# Fitting a nanobody to the RNA polymerase beta subunit of Nocardia cyriacigeorgica

A phenylalanine on a helix is the landmark of this site, a broad aromatic ring among mostly aliphatic neighbours. Nearby, the target chain ends in two valines, a glutamate and a leucine. The target is listed as DNA-directed RNA polymerase subunit beta from Nocardia cyriacigeorgica, though the sequence may cover only one domain, and the binder is a 121-residue nanobody. All structures and outcomes here are computed, with no experiment behind them.

Target sequence: MTLLQVCQSVHEVVYVYRHRFGFPVEVVADRPLLITGRDMTAVSMPQPLGRVVRDHLVRAGVASVPVITHLKHPRWIFLVGLDRPTDTPSSGMLAAFGVDVVRADKRVWLPHLYASVGWRWESEPHPMSPSGRPAVPVRAELLTTTRAVVEL

Starting nanobody: QVQLVESGGGLVQAGGSLRLSCAASGFTVSRNNMRWYRQAPGKEREWVAAILVRIDKTYYADSVKGRFTISRDNAKNTVYLQMNSLKPEDTAVYYCNVALLDSAGRVQYYWGQGTQVTVSA

The two are predicted to dock like this:
């Protein structure tokens, strides 16, 4: 069973997010939220495109590609890290393909308990490295892969 | 011998319609993402529309969304751009484009010669 699967309360889930995955998490109304900012953010895209992008990342050797989804919202939300705090991504043509780069100081709902309906992991994160960094792809790498997928 | 040959351009009054064709040879349109671009005098080439074959979806620049439709005829190995409700701002040379991998795994871009579309007020 995974670290998240053995959790029996929201408090246990939040502990795993903060201390095993290294995620910047806030709790609002007993629900965990990822707070986007200088260390982590998100990129969302339609599920069909997201599936191809994830397959490319996995084939390129990226071990941890955390993806959140919702049954009623056919979008995949990739959790990503930043190379440099000052990077401002150019969405360019990708916005026309439904790719949305989540800005800083936004809240992204995280799955809380496996039995609950709503947001769920399509791909679970790996535990953070001993250095304390979350195991997520770099945003620039994700966007470069996405551009290649739509071009090729 | 990859080739792309655009046709169907011309002079049309604002509000009119044109259908552009892009006849492809040396590869199959059924297996490759295809795109339309345009370039107005003194401006950079801009992306207009794309068809992504792996997910079977079409996409458009905001400036043409709802007015232009990209489509393909796999039997004729041809891609189309149906342009409706044309505006003077749509005046440009229109190009079709494909990106293919060569034997070394490098991306090679192929363009047609373009077809002129002129929209009069």
């Amino acid at each position: 069973m995974t670290l998240l699967q053995v959790c029996q309360s929201v408090h246990e889930v939040v502990y795993v997010y903060r201390h095993r995955f290294g995620f910047p998490v806030e709790v609002v109304a007993d629900r965990p939220l990822l707070i986007t900012g200088r260390d982590m953010t998100a990129v969302s895209m339609p599920q069909p495109l997201g599936r191809v992008v994830r397959d490319h990342l996995v084939r390129a050797g990226v071990a941890s590609v955390p993806v959140i989804t919702h049954l009623k919202h056919p979008r995949w939300i990739f959790l990503v890290g930043l190379d440099r705090p000052t990077d401002t991504p150019s969405s360019g043509m990708l916005a026309a393909f439904g790719v949305d780069v989540v800005r800083a100081d936004k809240r992204v709902w995280l799955p809380h308990l496996y039995a609950s309906v709503g947001w769920r992991w399509e791909s679970e994160p790996h535990p953070m490295s001993p250095s304390g960094r979350p195991a997520v792809p770099v945003r620039a790498e994700l966007l470069t892969t996405t551009r290649a997928v739509v071009e090729l | 011998q990859v080739q792309l040959v655009e046709s169907g351009g011309g002079l049309v009054q604002a509000g009119g319609s044109l259908r552009l064709s892009c006849a492809a040879s040396g590869f199959t349109v059924s297996r490759n993402n295809m795109r339309w671009y345009r370039q107005a005098p003194g401006k950079e080439r801009e992306w207009v529309a794309a068809i992504l074959v792996r997910i079977d979806k079409t996409y458009y620049a905001d400036s043409v969304k709802g007015r232009f439709t990209i489509s393909r005829d796999n039997a004729k190995n041809t891609v189309y751009l149906q342009m409706n409700s044309l505006k003077p701002e749509d005046t440009a040379v229109y190009y079709c484009n494909v990106a293919l991998l060569d034997s070394a795994g490098r991306v090679q871009y192929y363009w047609g010669q373009g077809t002129q579309v002129t929209v009069s007020a």

Residues are numbered sequentially along each chain, not by an antibody scheme. In the starting model, the nanobody's framework W47 and its CDR2 residues A50, L52 and Y59 gather around that phenylalanine, the target's F97. CDR1 and CDR3 meet the target's tail, V149 to L152. Each trial mutates the best design so far and is compared with it.

## Trial 1: L100M/V107T

The CDR3 pair L100M/V107T is expected to help. The binder's L100 has no stable contact with the target, whereas the flexible M100 just grazes the target's L152. At binder position 107, valine rests against that same leucine, and the similarly shaped but more polar threonine only brushes it.

These faint contacts do not explain the gain, and neither mutation can take the credit alone. Both are carried forward.

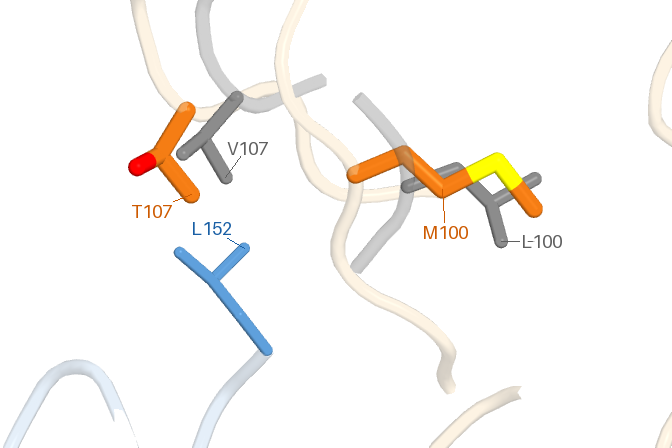
L100M and V107T beside the target's L152, with old side chains in gray, new ones in orange and target residues in blue. Only one of the repeated predictions is pictured each time, with dashes for its possible hydrogen bonds; the discussion ignores those that don't recur across predictions.

## Trial 2: N33D

Predicted affinity decreases sharply with N33D, in CDR1. The binder's N33 hydrogen-bonds to the backbone of the target's V149 and V150 and lies against L152. With aspartate, the model finds no convincing way to dock the nanobody.

Aspartate has nearly the same shape as asparagine, but it cannot donate a hydrogen bond to a backbone carbonyl. It also brings negative charge near the target's E151. Either could account for the loss, and N33 stays.

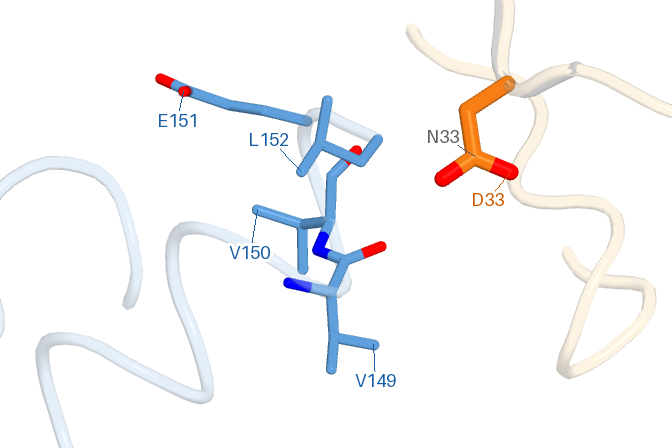
N33D laid onto the earlier design's pose, with the target's V149, V150, E151 and L152.

## Trial 3: N33W

N33W is predicted to be very harmful. The asparagine's bonds to the target's V149 and V150 give way to a complex that cannot be modelled with confidence. Tryptophan does have a hydrogen-bond donor, but it is fixed in a large, rigid ring system that probably cannot sit where the small amide does. The mutation is dropped.

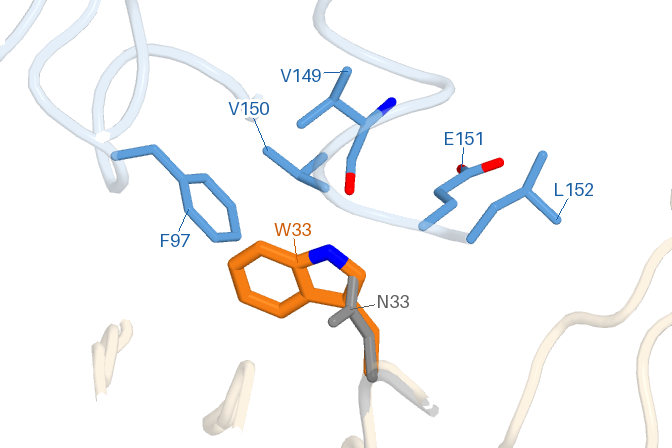
N33W superimposed on the earlier design's pose, among the target's F97 and V149 to L152.

## Trial 4: A50V

A50V, in CDR2, is expected to hurt. Alanine and valine both touch the target's F97, so the contacts alone do not show why. One possibility is that the space beside the ring is already snug, and valine's two extra methyl groups crowd it. The binder keeps A50.

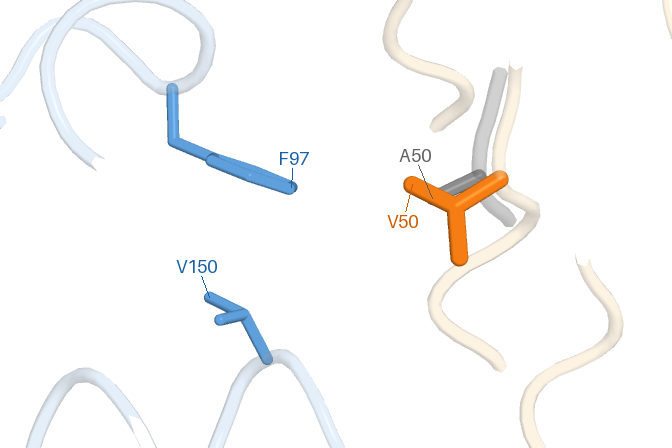
A50V next to the target's F97 and V150.

## Trial 5: Y109L

With Y109L in CDR3, predicted affinity falls steeply. The binder's Y109 both hydrogen-bonds to the target's E151 and leans against it, while the leucine variant has no reliable binding pose. Leucine keeps some hydrophobic bulk but has nothing polar to offer a glutamate, which is a likely reason for the drop. Y109 is retained.

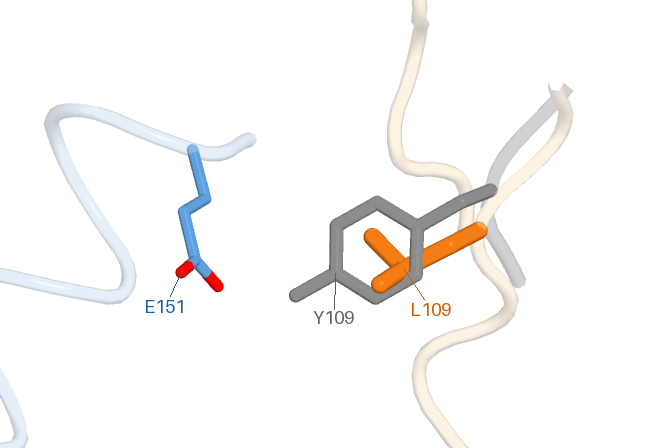
Y109L beside the target's E151.

## Trial 6: L52F

The CDR2 mutation L52F is expected to hurt badly. The binder's L52 nestles against the target's F97 and V150, linking the aromatic patch to the tail. With phenylalanine, the predicted docking becomes uncertain.

A second ring near F97 might look attractive, but it is larger and flatter than leucine and may not fit between these neighbours. Leucine stays.

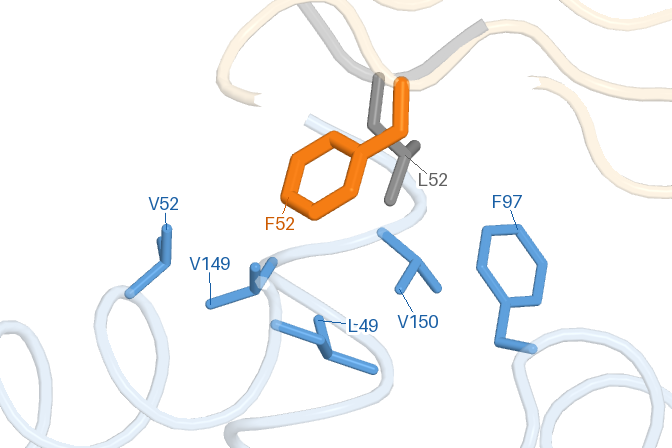
L52F among the target's L49, V52, F97, V149 and V150.

## Trial 7: Y59F

Predicted affinity increases with Y59F, also in CDR2. The binder's ring lies against the target's F97 before and after, and the only chemical change is the loss of a hydroxyl. That group has no modelled hydrogen bond to the target, so a fully nonpolar ring may suit this greasy surface better. F59 joins M100 and T107 in the best design so far.

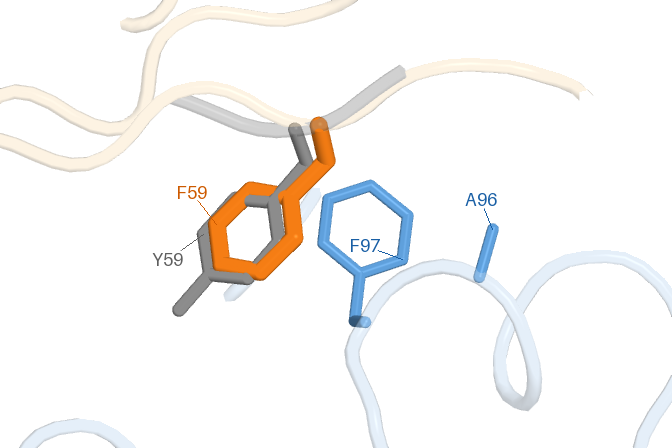
Y59F beside the target's A96 and F97.

## Trial 8: R35H

R35H, in CDR1, is predicted to be helpful. The binder's R35 runs alongside the target's E151 and hydrogen-bonds to its backbone. The shorter H35 gives up those contacts and bonds to the backbone of the target's V150 instead.

Arginine near glutamate suggests a salt bridge, but the modelled bond is to the main chain, so there may be little charge pairing to lose. A compact histidine could satisfy the backbone without having to accommodate a long, charged side chain. H35 is carried forward.

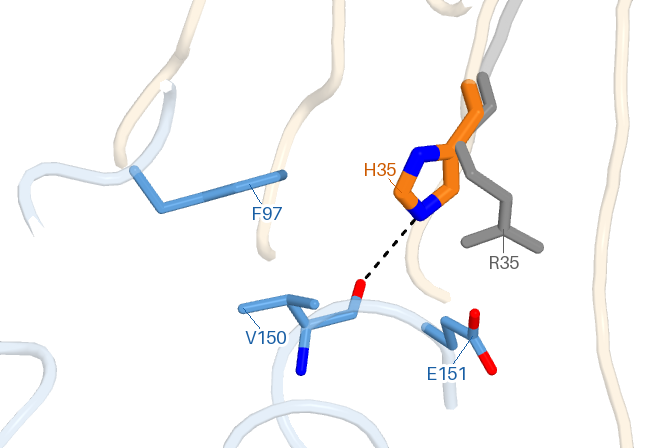
R35H with the target's F97, V150 and E151.

## Trial 9: R54G/L101I

Together, R54G in CDR2 and L101I in CDR3 are expected to hurt a great deal. The binder's R54 rests on the target's V52, although it also sits near a like charge, the target's R59. Glycine removes that possible repulsion but keeps no lasting contact with the target. At binder position 101, isoleucine touches the target's L152 as leucine does.

Lost packing and a floppier CDR2 are plausible causes, but isoleucine's different branching could also contribute. Neither mutation is kept.

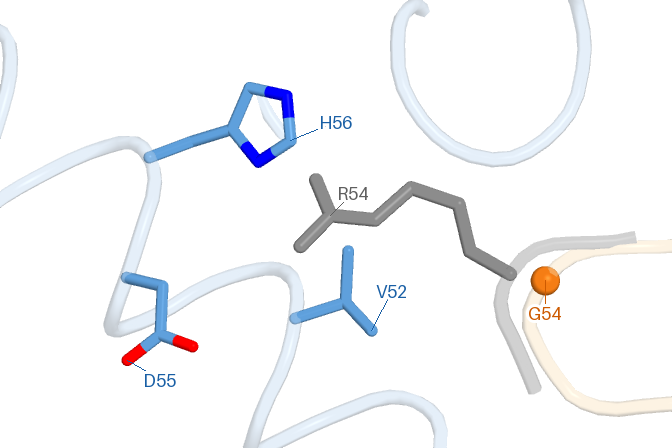
R54G near the target's V52, D55 and H56.

## Trial 10: H35R/R54Q

Predicted affinity decreases with H35R/R54Q. Back at binder position 35, arginine bonds to the backbone of the target's V150, as histidine does, and also regains its bond and packing with E151. The binder's Q54 still rests on the target's V52, without the charge that faces R59. Elsewhere, the binder's W47 loses touch with the target's M93.

The result agrees with the preference for histidine in trial 8, despite arginine's extra contacts, but it cannot isolate the effect of glutamine. H35 and R54 remain.

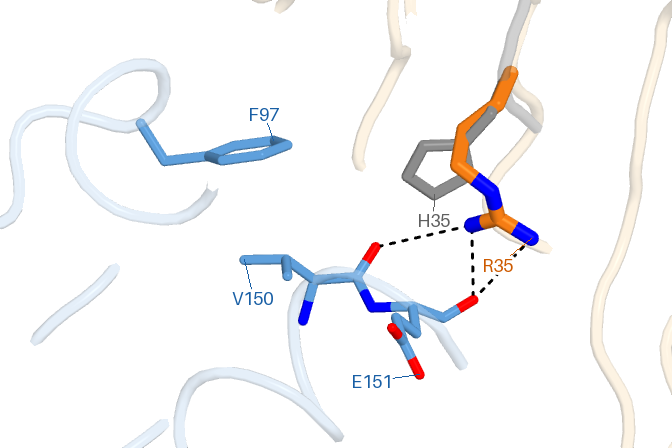
H35R with the target's F97, V150 and E151.

## Trial 11: N33Y

N33Y is predicted to be strongly harmful. Where the binder's asparagine holds the backbone of the target's V149 and V150, tyrosine leaves the model without a trustworthy pose. Its hydroxyl can form hydrogen bonds, but it sits at the far end of a ring, probably well past the spot the amide occupies. The mutation is discarded.

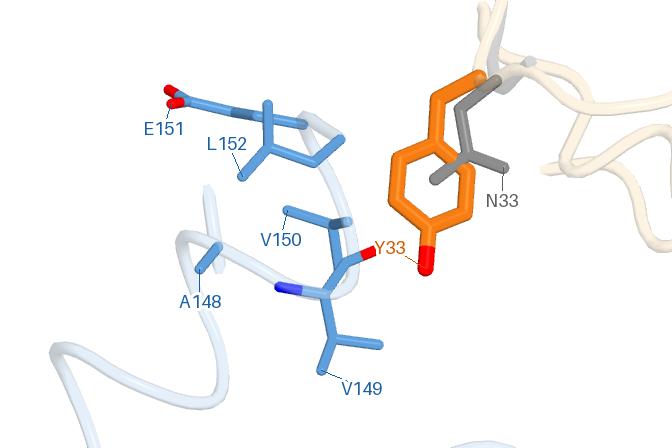
N33Y placed on the earlier design's pose, beside the target's A148 to L152.

## Trial 12: F59W

F59W is expected to hurt. The binder's tryptophan keeps phenylalanine's contact with the target's F97 and also reaches the target's P46, so touching more of the surface is no guarantee of a better prediction. Tyrosine and tryptophan both add bulk and a polar group, which suggests that a plain ring is the best match of the three. F59 stays.

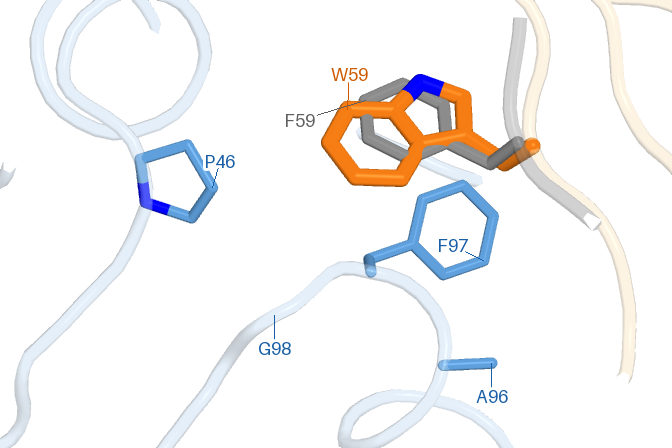
F59W among the target's P46, A96, F97 and G98.

## Trial 13: Y109D

Y109D lowers predicted affinity. The binder's tyrosine bonds to and lies against the target's E151, whereas aspartate makes no consistent contact with the target. It is shorter and carries the same charge as the glutamate.

The loss is milder than with leucine, for reasons the contacts do not reveal. Both results suggest that tyrosine's reach and hydroxyl matter, and Y109 is kept.

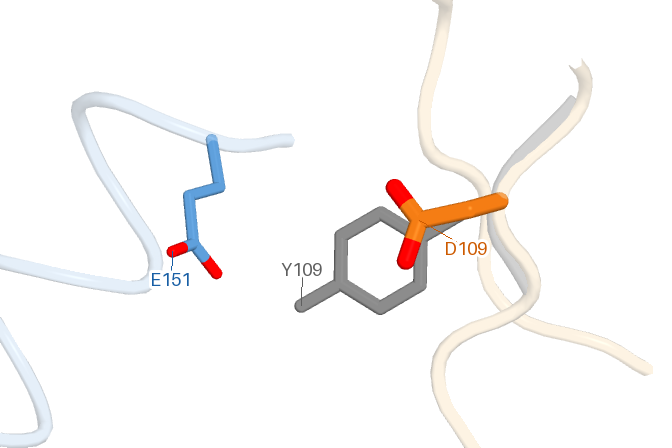
Y109D beside the target's E151.

## Trial 14: N33L

Predicted affinity drops heavily with N33L, and no dependable complex emerges. Leucine is fairly close to asparagine in size and could in principle lie against the target's L152, but its side chain cannot bond to the backbone of V149 or V150. This suggests that bulk alone is not the problem at binder position 33, and that the amide itself matters. Asparagine stays.

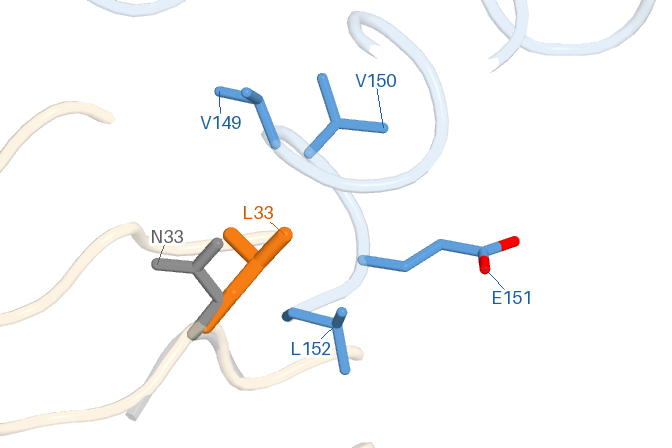
N33L overlaid on the earlier design's pose, with the target's V149 to L152.

## Trial 15: N33D

N33D, now in a binder carrying H35 and F59, is again expected to hurt severely. As in trial 2, the asparagine's hold on the target's V149 and V150 is replaced by an uncertain pose. The gains elsewhere do not appear to make up for the missing donor or the added charge, so N33 remains.

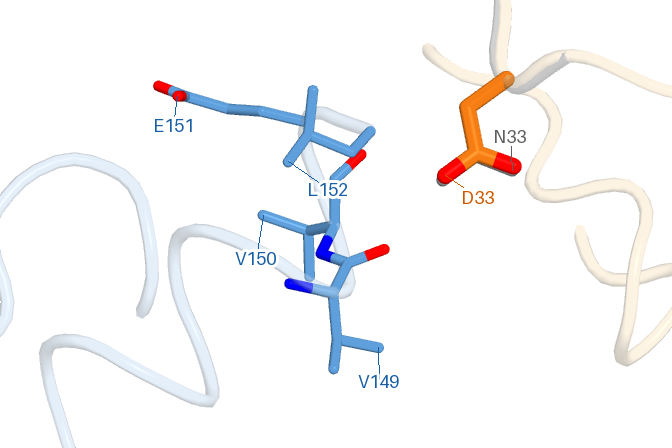
N33D set onto the earlier design's pose, next to the target's V149, V150, E151 and L152.

## Trial 16: L101K

L101K, in CDR3, is predicted to be harmless, with no clear gain either. Leucine and lysine both lie against the target's L152. Lysine's hydrocarbon stem can probably stand in for leucine while its charged tip stays in water. The binder keeps L101.

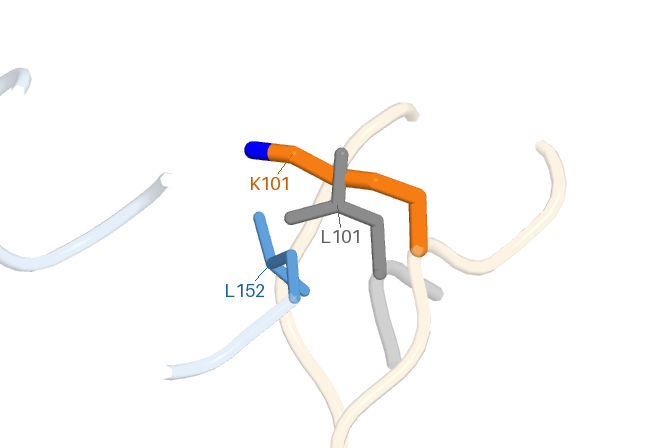
L101K beside the target's L152.

## What this target wants from a binder

The best design overall comes from trial 8 and carries R35H/Y59F/L100M/V107T. Its predicted binding is far better than that of the starting nanobody, although confidence in the modelled interface is only moderate.

Final nanobody: QVQLVESGGGLVQAGGSLRLSCAASGFTVSRNNMHWYRQAPGKEREWVAAILVRIDKTFYADSVKGRFTISRDNAKNTVYLQMNSLKPEDTAVYYCNVAMLDSAGRTQYYWGQGTQVTVSA

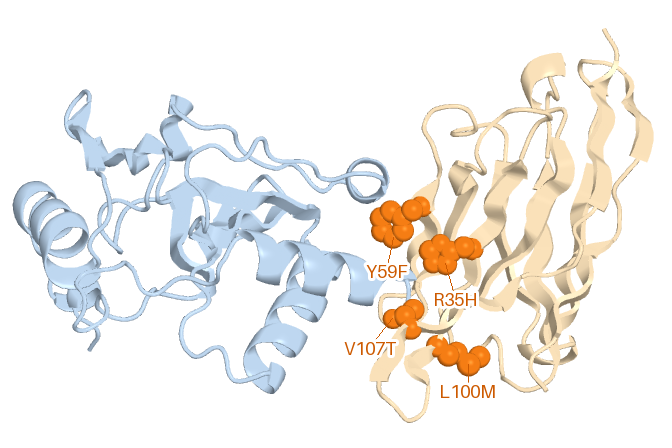
The whole final complex, with the target in pale blue, the binder in pale orange and the side chains that differ from the start as orange spheres.

At the target's tail, the predictions favor precisely placed hydrogen bonds. The binder's N33 meets the backbone of V149 and V150, and acidic, aliphatic and aromatic replacements all fare much worse. Histidine is preferred to arginine at binder position 35, and tyrosine at 109 gives the target's E151 a partner that leucine and aspartate do not.

Around the target's F97, they favor nonpolar side chains of the right size: alanine at binder position 50, leucine at 52 and phenylalanine at 59. The larger residue tried at each position lowers predicted affinity. The binder's W47, on the target's M93, A96 and F97, and its I55, on P48 and L49, extend this hydrophobic surface, though neither is tested by mutation.

The evidence is thinner elsewhere. Binder position 101 accepts leucine or lysine against the target's L152, and M100 and T107 are supported only as a pair. The binder's R54 is best left in place despite the target's nearby R59, though its replacements are only tried alongside other mutations. Above all, the predictions argue against crowding F97 or giving up the amide that holds the target's backbone.